# Side-chain swaps in a nanobody modelled against intraflagellar transport protein 122 homolog

The target is intraflagellar transport protein 122 homolog from Ecdysozoa.

Target sequence: MNISEGSCVYDLAFKPDGSQLLVAAGTRVLVYDSTEGTLLHSLKGHKDLVYAVAFSHDGEKFASGSADKSVIIWTEEHEGTLKYT

Starting nanobody, numbered sequentially: QVQLQESGGGLVQAGGSLRLSCAASGQTLNIILMGWFRQAPGKEREFVALIAWSNGRTYYADSVQGRFTISRDNAETTVYLQMNSLKPEDTAVYYCAAYQLSPGNPEILPVYWGQGTQVTVSS

Predicted complex (target, then binder):
């Protein structure tokens, strides 16, 4: 069964140090504490479904890709963002 | 309401192998990630390995990369940790963890923990 056949595709990324989990959920990237499962951030920026998330190797940044044809680079502060198309 | 039951721990000599199992029961729908953490005496619980349920992508701590392999049963909500080339520093209680998506309530991503299984690696 190919999961990509659904109308919505989740993606996940785990921070290299194991402390945080990213979940692509709707138009947002959700950042959770990995131990307690508490929501740390709900990141807005995409205009359509987010279906790809990835941490940089050092865990200081992560990227999200969306059906809106953009990529956002998120910093540790989760506030300063760079958009690419 | 997810219950996790670990098995397969024990005493093994350095260089040996052990296979851990973790079976999830109860309301297992929407589990998105399962795997293993460990805690050695006097240390904080640390990440070991995780597998994503939808696509099978795996994540490993640097300290176990190349020695441990996480896998899942396609038919059941069960994960395995194959531990090869074991070292005394792998001695710890190994905890299974499962992450469950809660549709409509994103403020909490429920995390369930097993009771732990002791792995002791003798030199």
């Amino acid at each position: 069964m190919n999961i990509s056949e659904g109308s919505c595709v989740y993606d996940l990324a785990f921070k290299p140090d194991g402390s945080q989990l990213l979940v692509a959920a709707g138009t947002r990237v959700l950042v959770y504490d990995s131990t307690e499962g508490t929501l740390l951030h709900s990141l807005k920026g995409h205009k359509d479904l987010v279906y790809a998330v990835a941490f940089s190797h050092d865990g200081e940044k992560f990227a999200s890709g969306s059906a809106d044809k953009s990529v956002i680079i998120w910093t540790e502060e989760h506030e300063g963002t760079l958009k690419y198309t | 309401q997810v219950q996790l039951q670990e098995s397969g721990g024990g005493l093994v000599q350095a260089g040996g192998s052990l296979r851990l199992s973790c079976a999830a029961s109860g309301q297992t729908l929407n589990i998105i990630l399962m795997g293993w953490f460990r805690q050695a005496p006097g240390k904080e619980r640390e990440f070991v390995a995780l597998i994503a349920w939808s696509n099978g992508r795996t994540y490993y701590a640097d300290s176990v990369q190349g020695r441990f392999t996480i896998s899942r049963d396609n038919a059941e909500t069960t994960v395995y940790l194959q531990m090869n080339s074991l070292k005394p520093e792998d001695t710890a209680v190994y905890y299974c963890a499962a992450y469950q998506l809660s549709p409509g309530n994103p403020e909490i991503l429920p995390v369930y923990w097993g009771q732990g299984t002791q792995v002791t690696v003798s030199s």

Every structure and outcome described here is a computational prediction rather than a measurement.

## L33A

Binder Leu33, in CDR1, packs against the target's strand residues Leu12 and Leu21. Shortening it to alanine is expected to help, and this variant becomes the running best.

Ala33 only grazes target Leu12, but CDR2 gains contacts: binder Ala52 meets target Leu12, Asn55 hydrogen-bonds to target Asp11, and Tyr59 reaches target Ala13. The smaller side chain probably lets the neighbouring loop settle closer.

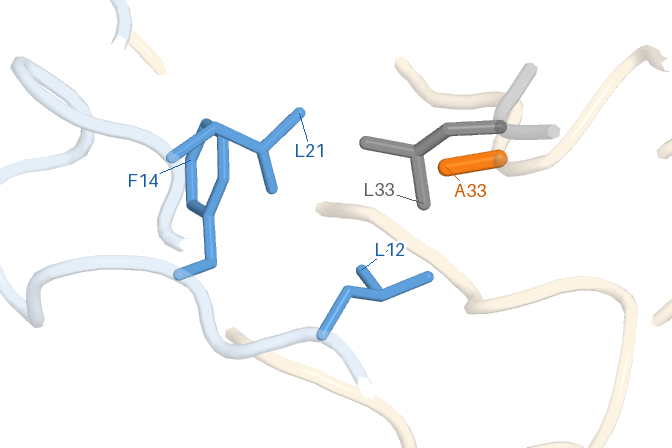
L33A beside target Leu12, Phe14 and Leu21, with the old side chain gray, the new one orange and target residues blue. Only one of the repeated predictions is pictured each time, with dashes for its possible hydrogen bonds; a bond that most other predictions lack is treated as absent in the text.

## A52W

Binder Ala52, in CDR2, rests on target Leu12. Replacing it with tryptophan is predicted to be harmful, so alanine stays.

Trp52 spreads over target Tyr10, Asp11 and Leu12, and binder Leu101 gains target Ile3, but binder Asn55 loses its hydrogen bond to target Asp11. The large ring may crowd out a polar contact worth more than the added packing.

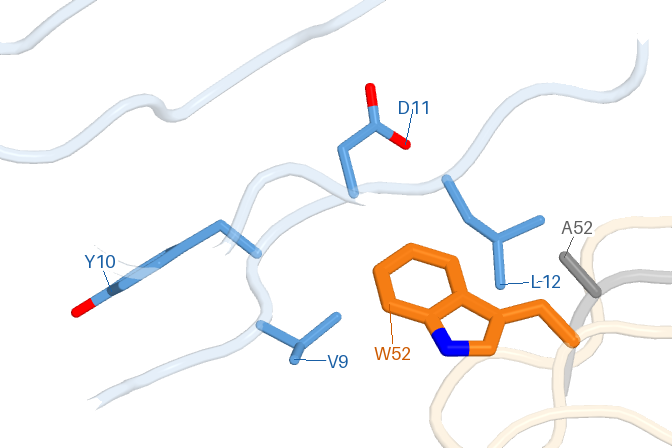
A52W with target Val9, Tyr10, Asp11 and Leu12.

## Y59F and L101I

In CDR2, binder Tyr59 hydrogen-bonds to the backbone of target Leu12 and packs on Ala13 and Phe14. In CDR3, binder Leu101 touches target Val9. The predicted effect of the two swaps is positive, and both enter the running best.

Phe59 lacks the hydrogen bond but covers target Leu12, Ala13 and Phe14, while Ile101 moves to target Ile3 and Ser7. Binder Arg57 gains a hydrogen bond to the backbone of target Val53. The Tyr59 hydroxyl thus seems dispensable, though neither swap can be credited alone.

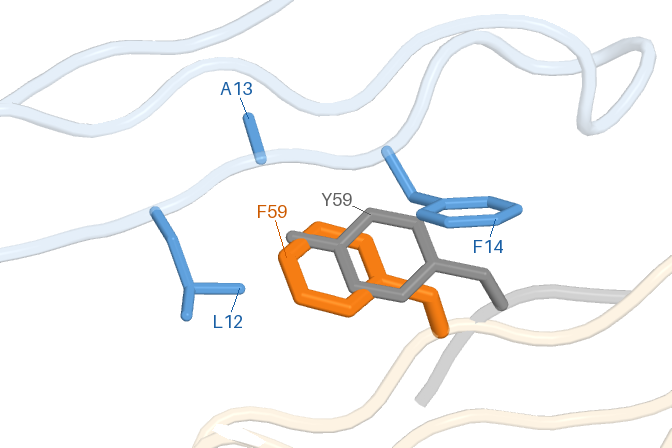
Y59F with target Leu12, Ala13 and Phe14.

## L50I and P103F

Binder Leu50, in CDR2, packs on target Phe14, and Pro103, in CDR3, brushes target Glu5 and Gly6. Together the swaps are predicted to be harmless but bring no advantage, and neither is kept.

Ile50 still contacts target Phe14, and Phe103 finds target Met1. Binder Tyr99 gains contact with target Phe14 as framework Phe37 loses it, so the changes may simply offset one another.

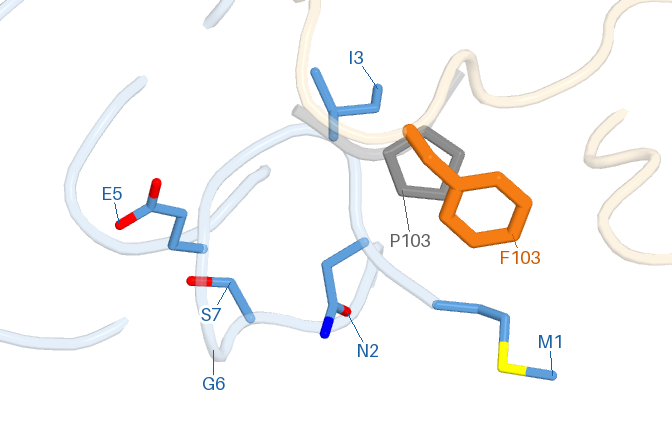
P103F with target Met1, Asn2, Ile3, Glu5, Gly6 and Ser7.

## I32V, Y99F and L109F

Binder Ile32, in CDR1, touches target Val9 and Leu12. In CDR3, Tyr99 packs on target Leu21 and Ser34 and hydrogen-bonds to the Ser34 backbone, while Leu109 packs on target Tyr32 and Gly37, with a backbone-to-backbone hydrogen bond to Gly37. This combination is expected to hurt badly and is dropped.

No reliable binding arrangement emerges. Loss of the Tyr99 hydroxyl and crowding at binder position 109 are both plausible causes, but the variant cannot separate them from each other or from I32V.

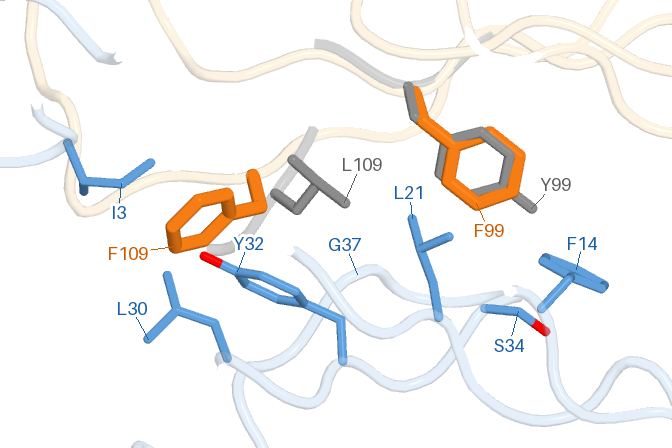
L109F and Y99F, laid onto the earlier design's pose, with target Phe14, Leu21, Tyr32, Ser34 and Gly37.

## A33L, F59L and Y99F

Binder Ala33 lightly touches target Leu12, Phe59 covers target Leu12 to Phe14, and Tyr99 contacts target Leu21 and Ser34. The predicted effect of these swaps is strongly negative, and the running best stands.

The nanobody again has no dependable placement. Y99F is shared with the previous variant, which casts suspicion on the missing hydroxyl. However, this variant also undoes the helpful L33A and removes the ring at binder position 59.

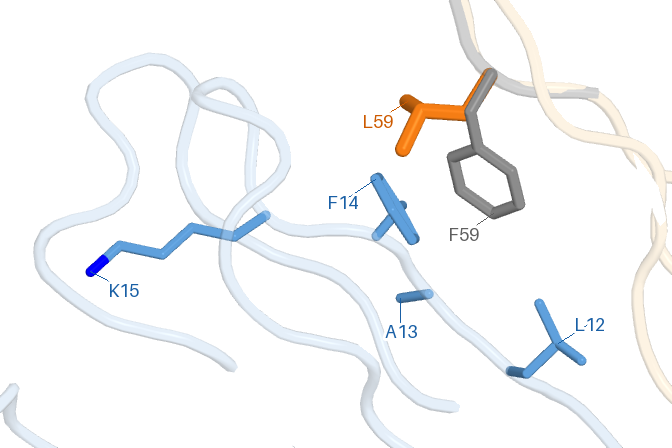
F59L, laid onto the earlier design's pose, with target Leu12, Ala13, Phe14 and Lys15.

## L50I, P106Y and I108L

Binder Leu50 contacts target Phe14. In CDR3, the Pro106 backbone hydrogen-bonds to target Tyr32, and Ile108 skims target Tyr32, Gly37 and Thr38. The set is predicted to be harmless, with no real gain, and is not carried forward.

The nanobody shifts, though Ile50 stays on target Phe14. Tyr106 keeps the backbone bond and packs on target Cys8, Ala25 and Gly26. Leu108 packs on target Tyr32 and Gly37 and makes its own backbone bond to Tyr32. Losses may cancel these gains: the framework leaves target Phe14, and binder Glu107 loses its backbone bond with target Leu39.

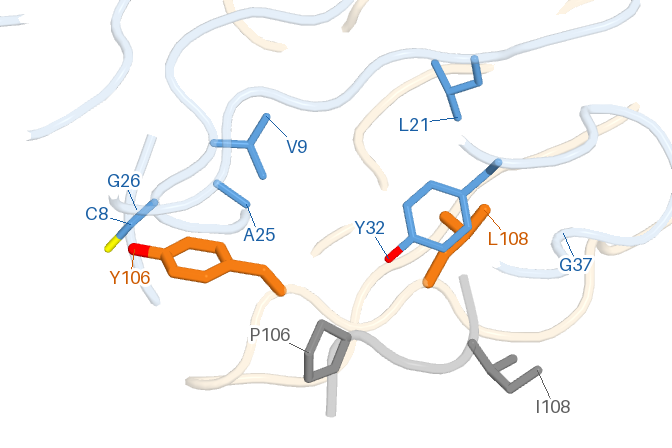
P106Y and I108L, with the old binder laid onto the new pose, near target Cys8, Ala25, Gly26, Tyr32 and Gly37.

## Y99S

Binder Tyr99 spans target Leu21 and Ser34, bonding to the Ser34 backbone. A serine here is predicted to be very harmful, and tyrosine is retained.

This single swap is enough to leave the complex without a credible pose. Serine has a hydroxyl too, but it lacks the ring and is probably too short to reach the same backbone.

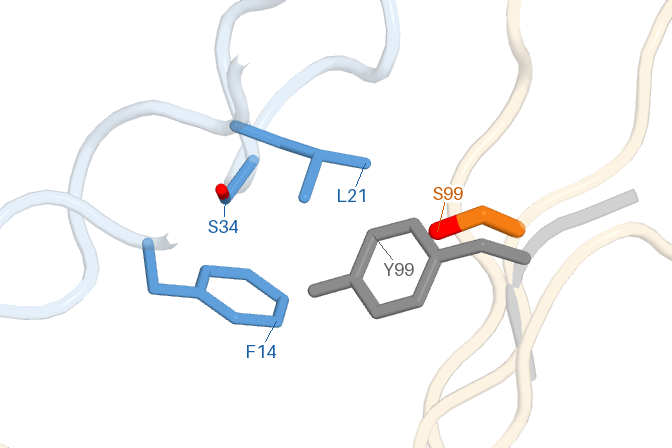
Y99S with target Phe14, Leu21 and Ser34.

## R57N and L109Y

Binder Arg57, in CDR2, forms a salt bridge with target Asp11 and hydrogen-bonds to the backbones of target Leu12 and Val53. Binder Leu109 lies against target Tyr32 and Gly37. Swapping both is expected to hurt greatly, and neither change is adopted.

Asn57 scarcely reaches target Asp11, Tyr109 scarcely reaches target Gly37, and binder Glu107 loses its backbone bond with target Leu39. Asparagine is shorter and uncharged, while tyrosine may be too bulky for its site. Either could account for the loss.

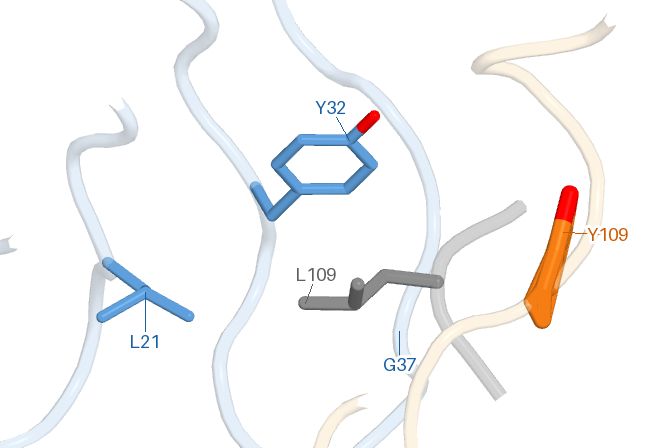
L109Y with target Leu21, Tyr32 and Gly37.

## W53L, F59Y and P110T

Binder Phe59 covers target Leu12 to Phe14, whereas Trp53 in CDR2 and Pro110 in CDR3 make no lasting target contact. These swaps are predicted to be helpful, and all three join the running best.

The pose shifts, and the restored Tyr59 packs on target Ala13 and Phe14, now hydrogen-bonding to the Phe14 backbone. Binder Ala33 and Tyr99 gain target Phe14, and Tyr99 leaves target Leu21. Framework Phe37 and Phe47 lose target Phe14, with Phe47 gaining target Asp17. Leu53 and Thr110 stay off the target but might alter loop shape, so the new hydrogen bond is only one possible explanation.

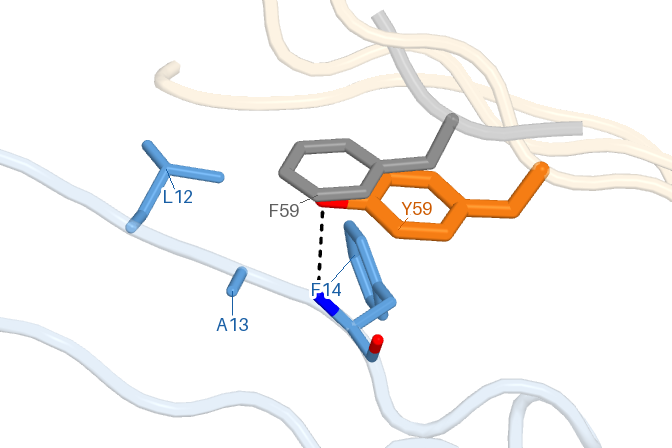
F59Y with target Leu12, Ala13 and Phe14.

## G104Y

Binder Gly104, in CDR3, has no persistent contact with the target. The predicted effect of tyrosine here is neutral, and glycine remains.

Tyr104 finds no stable partner either, which suggests that this part of the loop has room for a large side chain but little use for one.

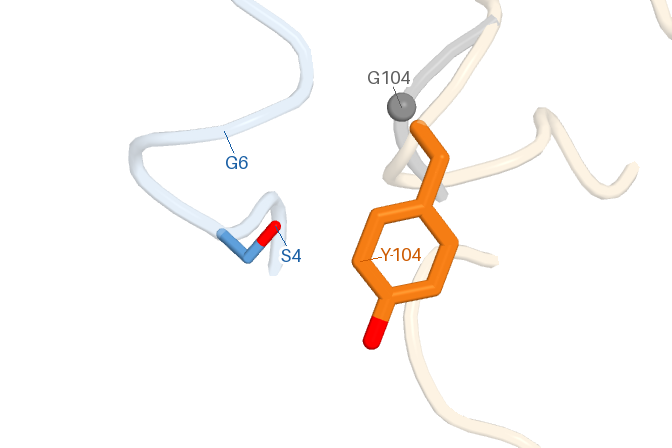
G104Y with target Ser4 and Gly6.

## P106K

Binder Pro106 now packs on target Ala25 and Leu30, and its backbone bonds to target Tyr32. Lysine is expected to hurt, and the swap is discarded.

Lys106 touches target Ser7 instead, and the backbone bond to target Tyr32 passes to binder Glu107. Since tyrosine was tolerated here alongside other swaps, the likely problem is a charged side chain on a nonpolar patch, more than the loss of proline itself.

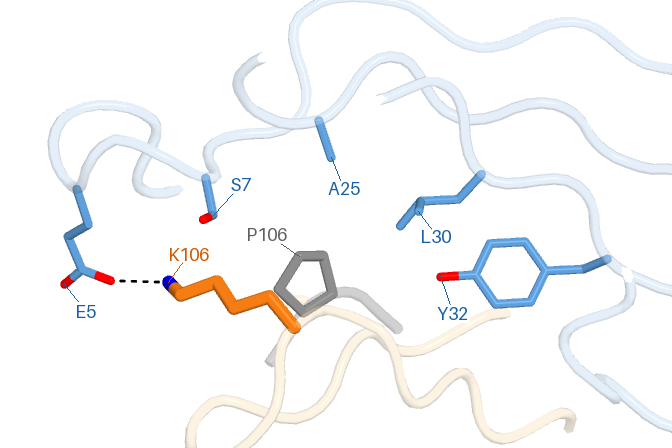
P106K with target Ser7, Ala25, Leu30 and Tyr32.

## Y99S, G104K and L109S

Binder Tyr99 contacts target Phe14 and Ser34, Gly104 lies clear of the target, and Leu109 packs on target Leu21, Tyr32 and Gly37. The predicted effect is severely negative, leaving the running best unchanged.

No trustworthy pose results. The two serines strip away much of CDR3's nonpolar surface, but Y99S was already very damaging alone, so little can be inferred about the other swaps.

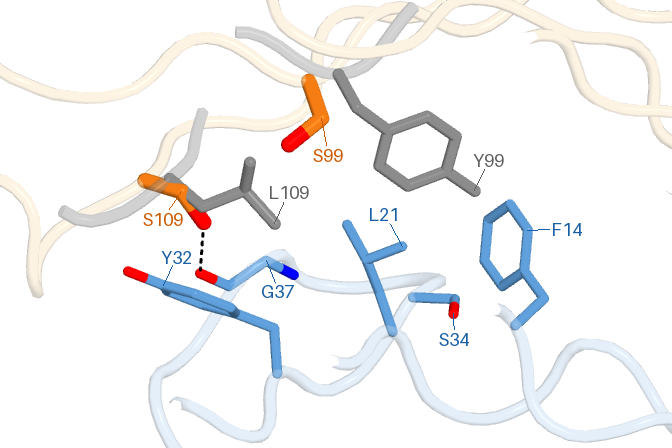
L109S and Y99S with target Phe14, Leu21, Tyr32, Ser34 and Gly37.

## Y99R and V111L

Binder Tyr99 packs on target Phe14 and Ser34 and bonds to the Ser34 backbone. Val111, also in CDR3, grazes the target loop from Ser34 to Gly37. The pair is predicted to be highly harmful and is set aside.

The binding arrangement becomes uncertain. Arginine has length and hydrogen-bond donors, but probably cannot replace an aromatic ring beside target Phe14. V111L may also contribute.

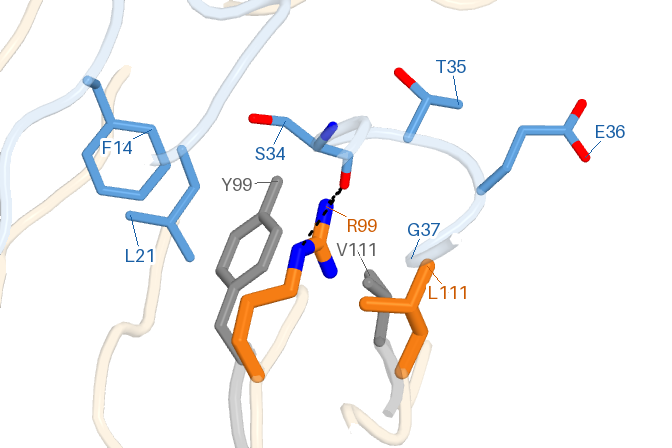
Y99R and V111L with target Phe14, Leu21 and Ser34 to Gly37.

## L109R

Binder Leu109 sits against target Leu21, Tyr32 and Gly37. Introducing arginine is expected to hurt, so leucine is kept.

Arg109 makes only slight contact with target Gly37, and the nanobody shifts. Binder Ala33 and Tyr99 leave target Phe14 while Phe47 returns to it. A long, charged side chain appears poorly suited to the largely nonpolar site that leucine fills.

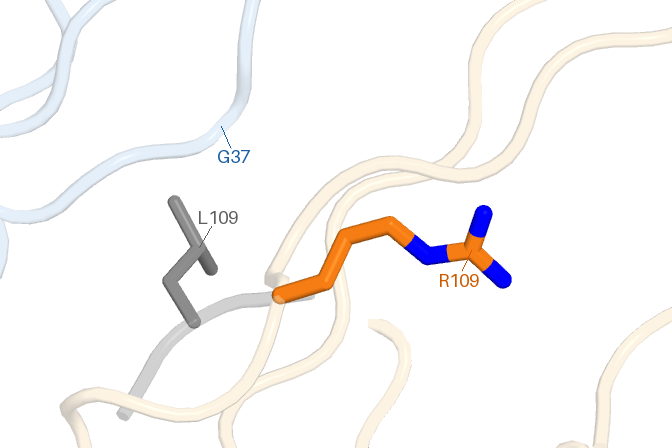
L109R near target Gly37, with the old binder laid onto the new pose.

## L50Y, N55R and Y99D

Binder Leu50 packs on target Phe14, Asn55 hydrogen-bonds to target Asp11, and Tyr99 links target Phe14 and Ser34. The predicted effect of swapping them is large and negative, and none is retained.

Tyr50 stays on target Phe14. Arg55 bonds to the backbone of target Tyr10 and forms no salt bridge with Asp11. Asp99 touches target Leu21 but gives up Phe14 and Ser34. An acid in these nonpolar surroundings is a likely cost, although it is not tested alone.

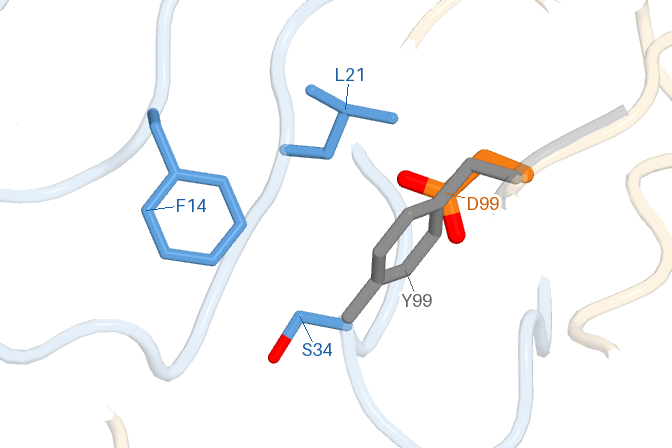
Y99D with target Phe14, Leu21 and Ser34.

## I32M, Y59R and L109I

Binder Ile32 rests on target Leu12, Tyr59 packs on target Ala13 and Phe14 and bonds to the Phe14 backbone, and Leu109 contacts target Leu21, Tyr32 and Gly37. This variant is predicted to be very harmful and is not taken further.

The pose moves. Met32 turns to target Val9, and Ile109 loses target Leu21. Arg59 forms a salt bridge with target Asp11 and bonds to the backbone of target Val53, but leaves Ala13 and Phe14. The new polar contacts apparently cannot offset the packing lost across these positions.

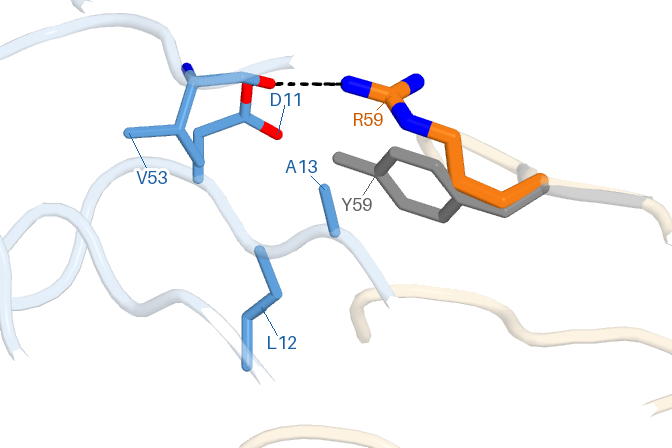
Y59R, with the old binder laid onto the new pose, near target Asp11, Leu12, Ala13 and Val53.

## I101F and T110I

Binder Ile101 packs on target Ile3, and Thr110 makes no regular target contact. The swaps are expected to hurt, and the running best is unchanged.

Phe101 reaches target Ile3, Val9, Val23 and Tyr32, while Ile110 remains off the target. However, binder Pro106 loses its packing on target Ala25 and Leu30 and its bond to Tyr32. The larger ring may displace that part of CDR3, though an effect of T110I cannot be excluded.

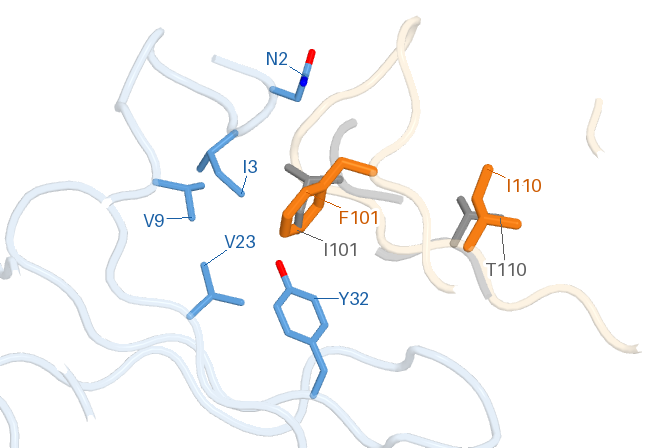
I101F and T110I with target Ile3, Val9, Val23 and Tyr32.

## The final design and what the target favors

The best design overall is the variant made with W53L, F59Y and P110T. It differs from the start by L33A, W53L, L101I and P110T, with position 59 back at tyrosine. Its modelled interface is confident, and it is predicted to be a large improvement on the start.

Final sequence: QVQLQESGGGLVQAGGSLRLSCAASGQTLNIIAMGWFRQAPGKEREFVALIALSNGRTYYADSVQGRFTISRDNAETTVYLQMNSLKPEDTAVYYCAAYQISPGNPEILTVYWGQGTQVTVSS

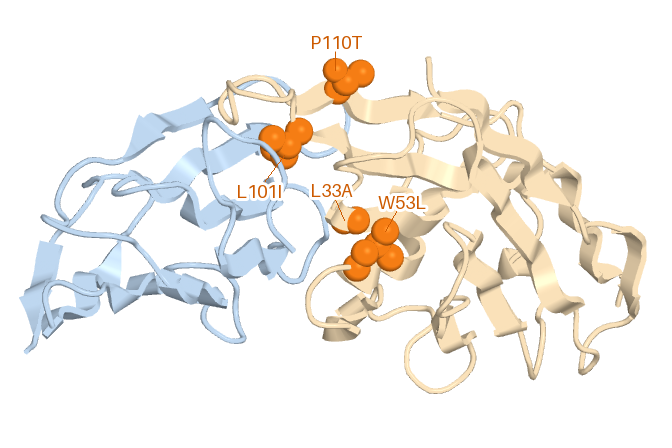
The whole final complex, with the target pale blue, the binder pale orange and the side chains that differ from the start shown as orange spheres.

The predictions favor a binder that covers the target's nonpolar strand residues and hydrogen-bonds to nearby backbone. Binder Tyr99 has the strongest support: its ring packs on target Phe14, it bonds to the Ser34 backbone, and every variant replacing it fares far worse, although only serine is tested alone. Binder position 59 appears to prefer an aromatic ring, tyrosine or phenylalanine, over target Ala13 and Phe14. Leucine is favored at binder position 109, against target Leu21, Tyr32 and Gly37.

Alanine is favored at binder positions 33 and 52, probably because it leaves room for binder Asn55 to bond to target Asp11. Binder Ile32 and Leu50 add packing on target Leu12 and Phe14, respectively, and Ile101 and Pro106 cover target Ile3, Ala25 and Leu30. At the edges, binder Asn30 bonds to the backbone of target Ile3 and framework Trp113 to that of target Thr35.

The predictions argue against shortening binder Tyr99, placing a positive charge at positions 106 or 109, and adding bulk at 52 or possibly 101. A larger side chain that gains contacts of its own can cost its neighbours more useful ones.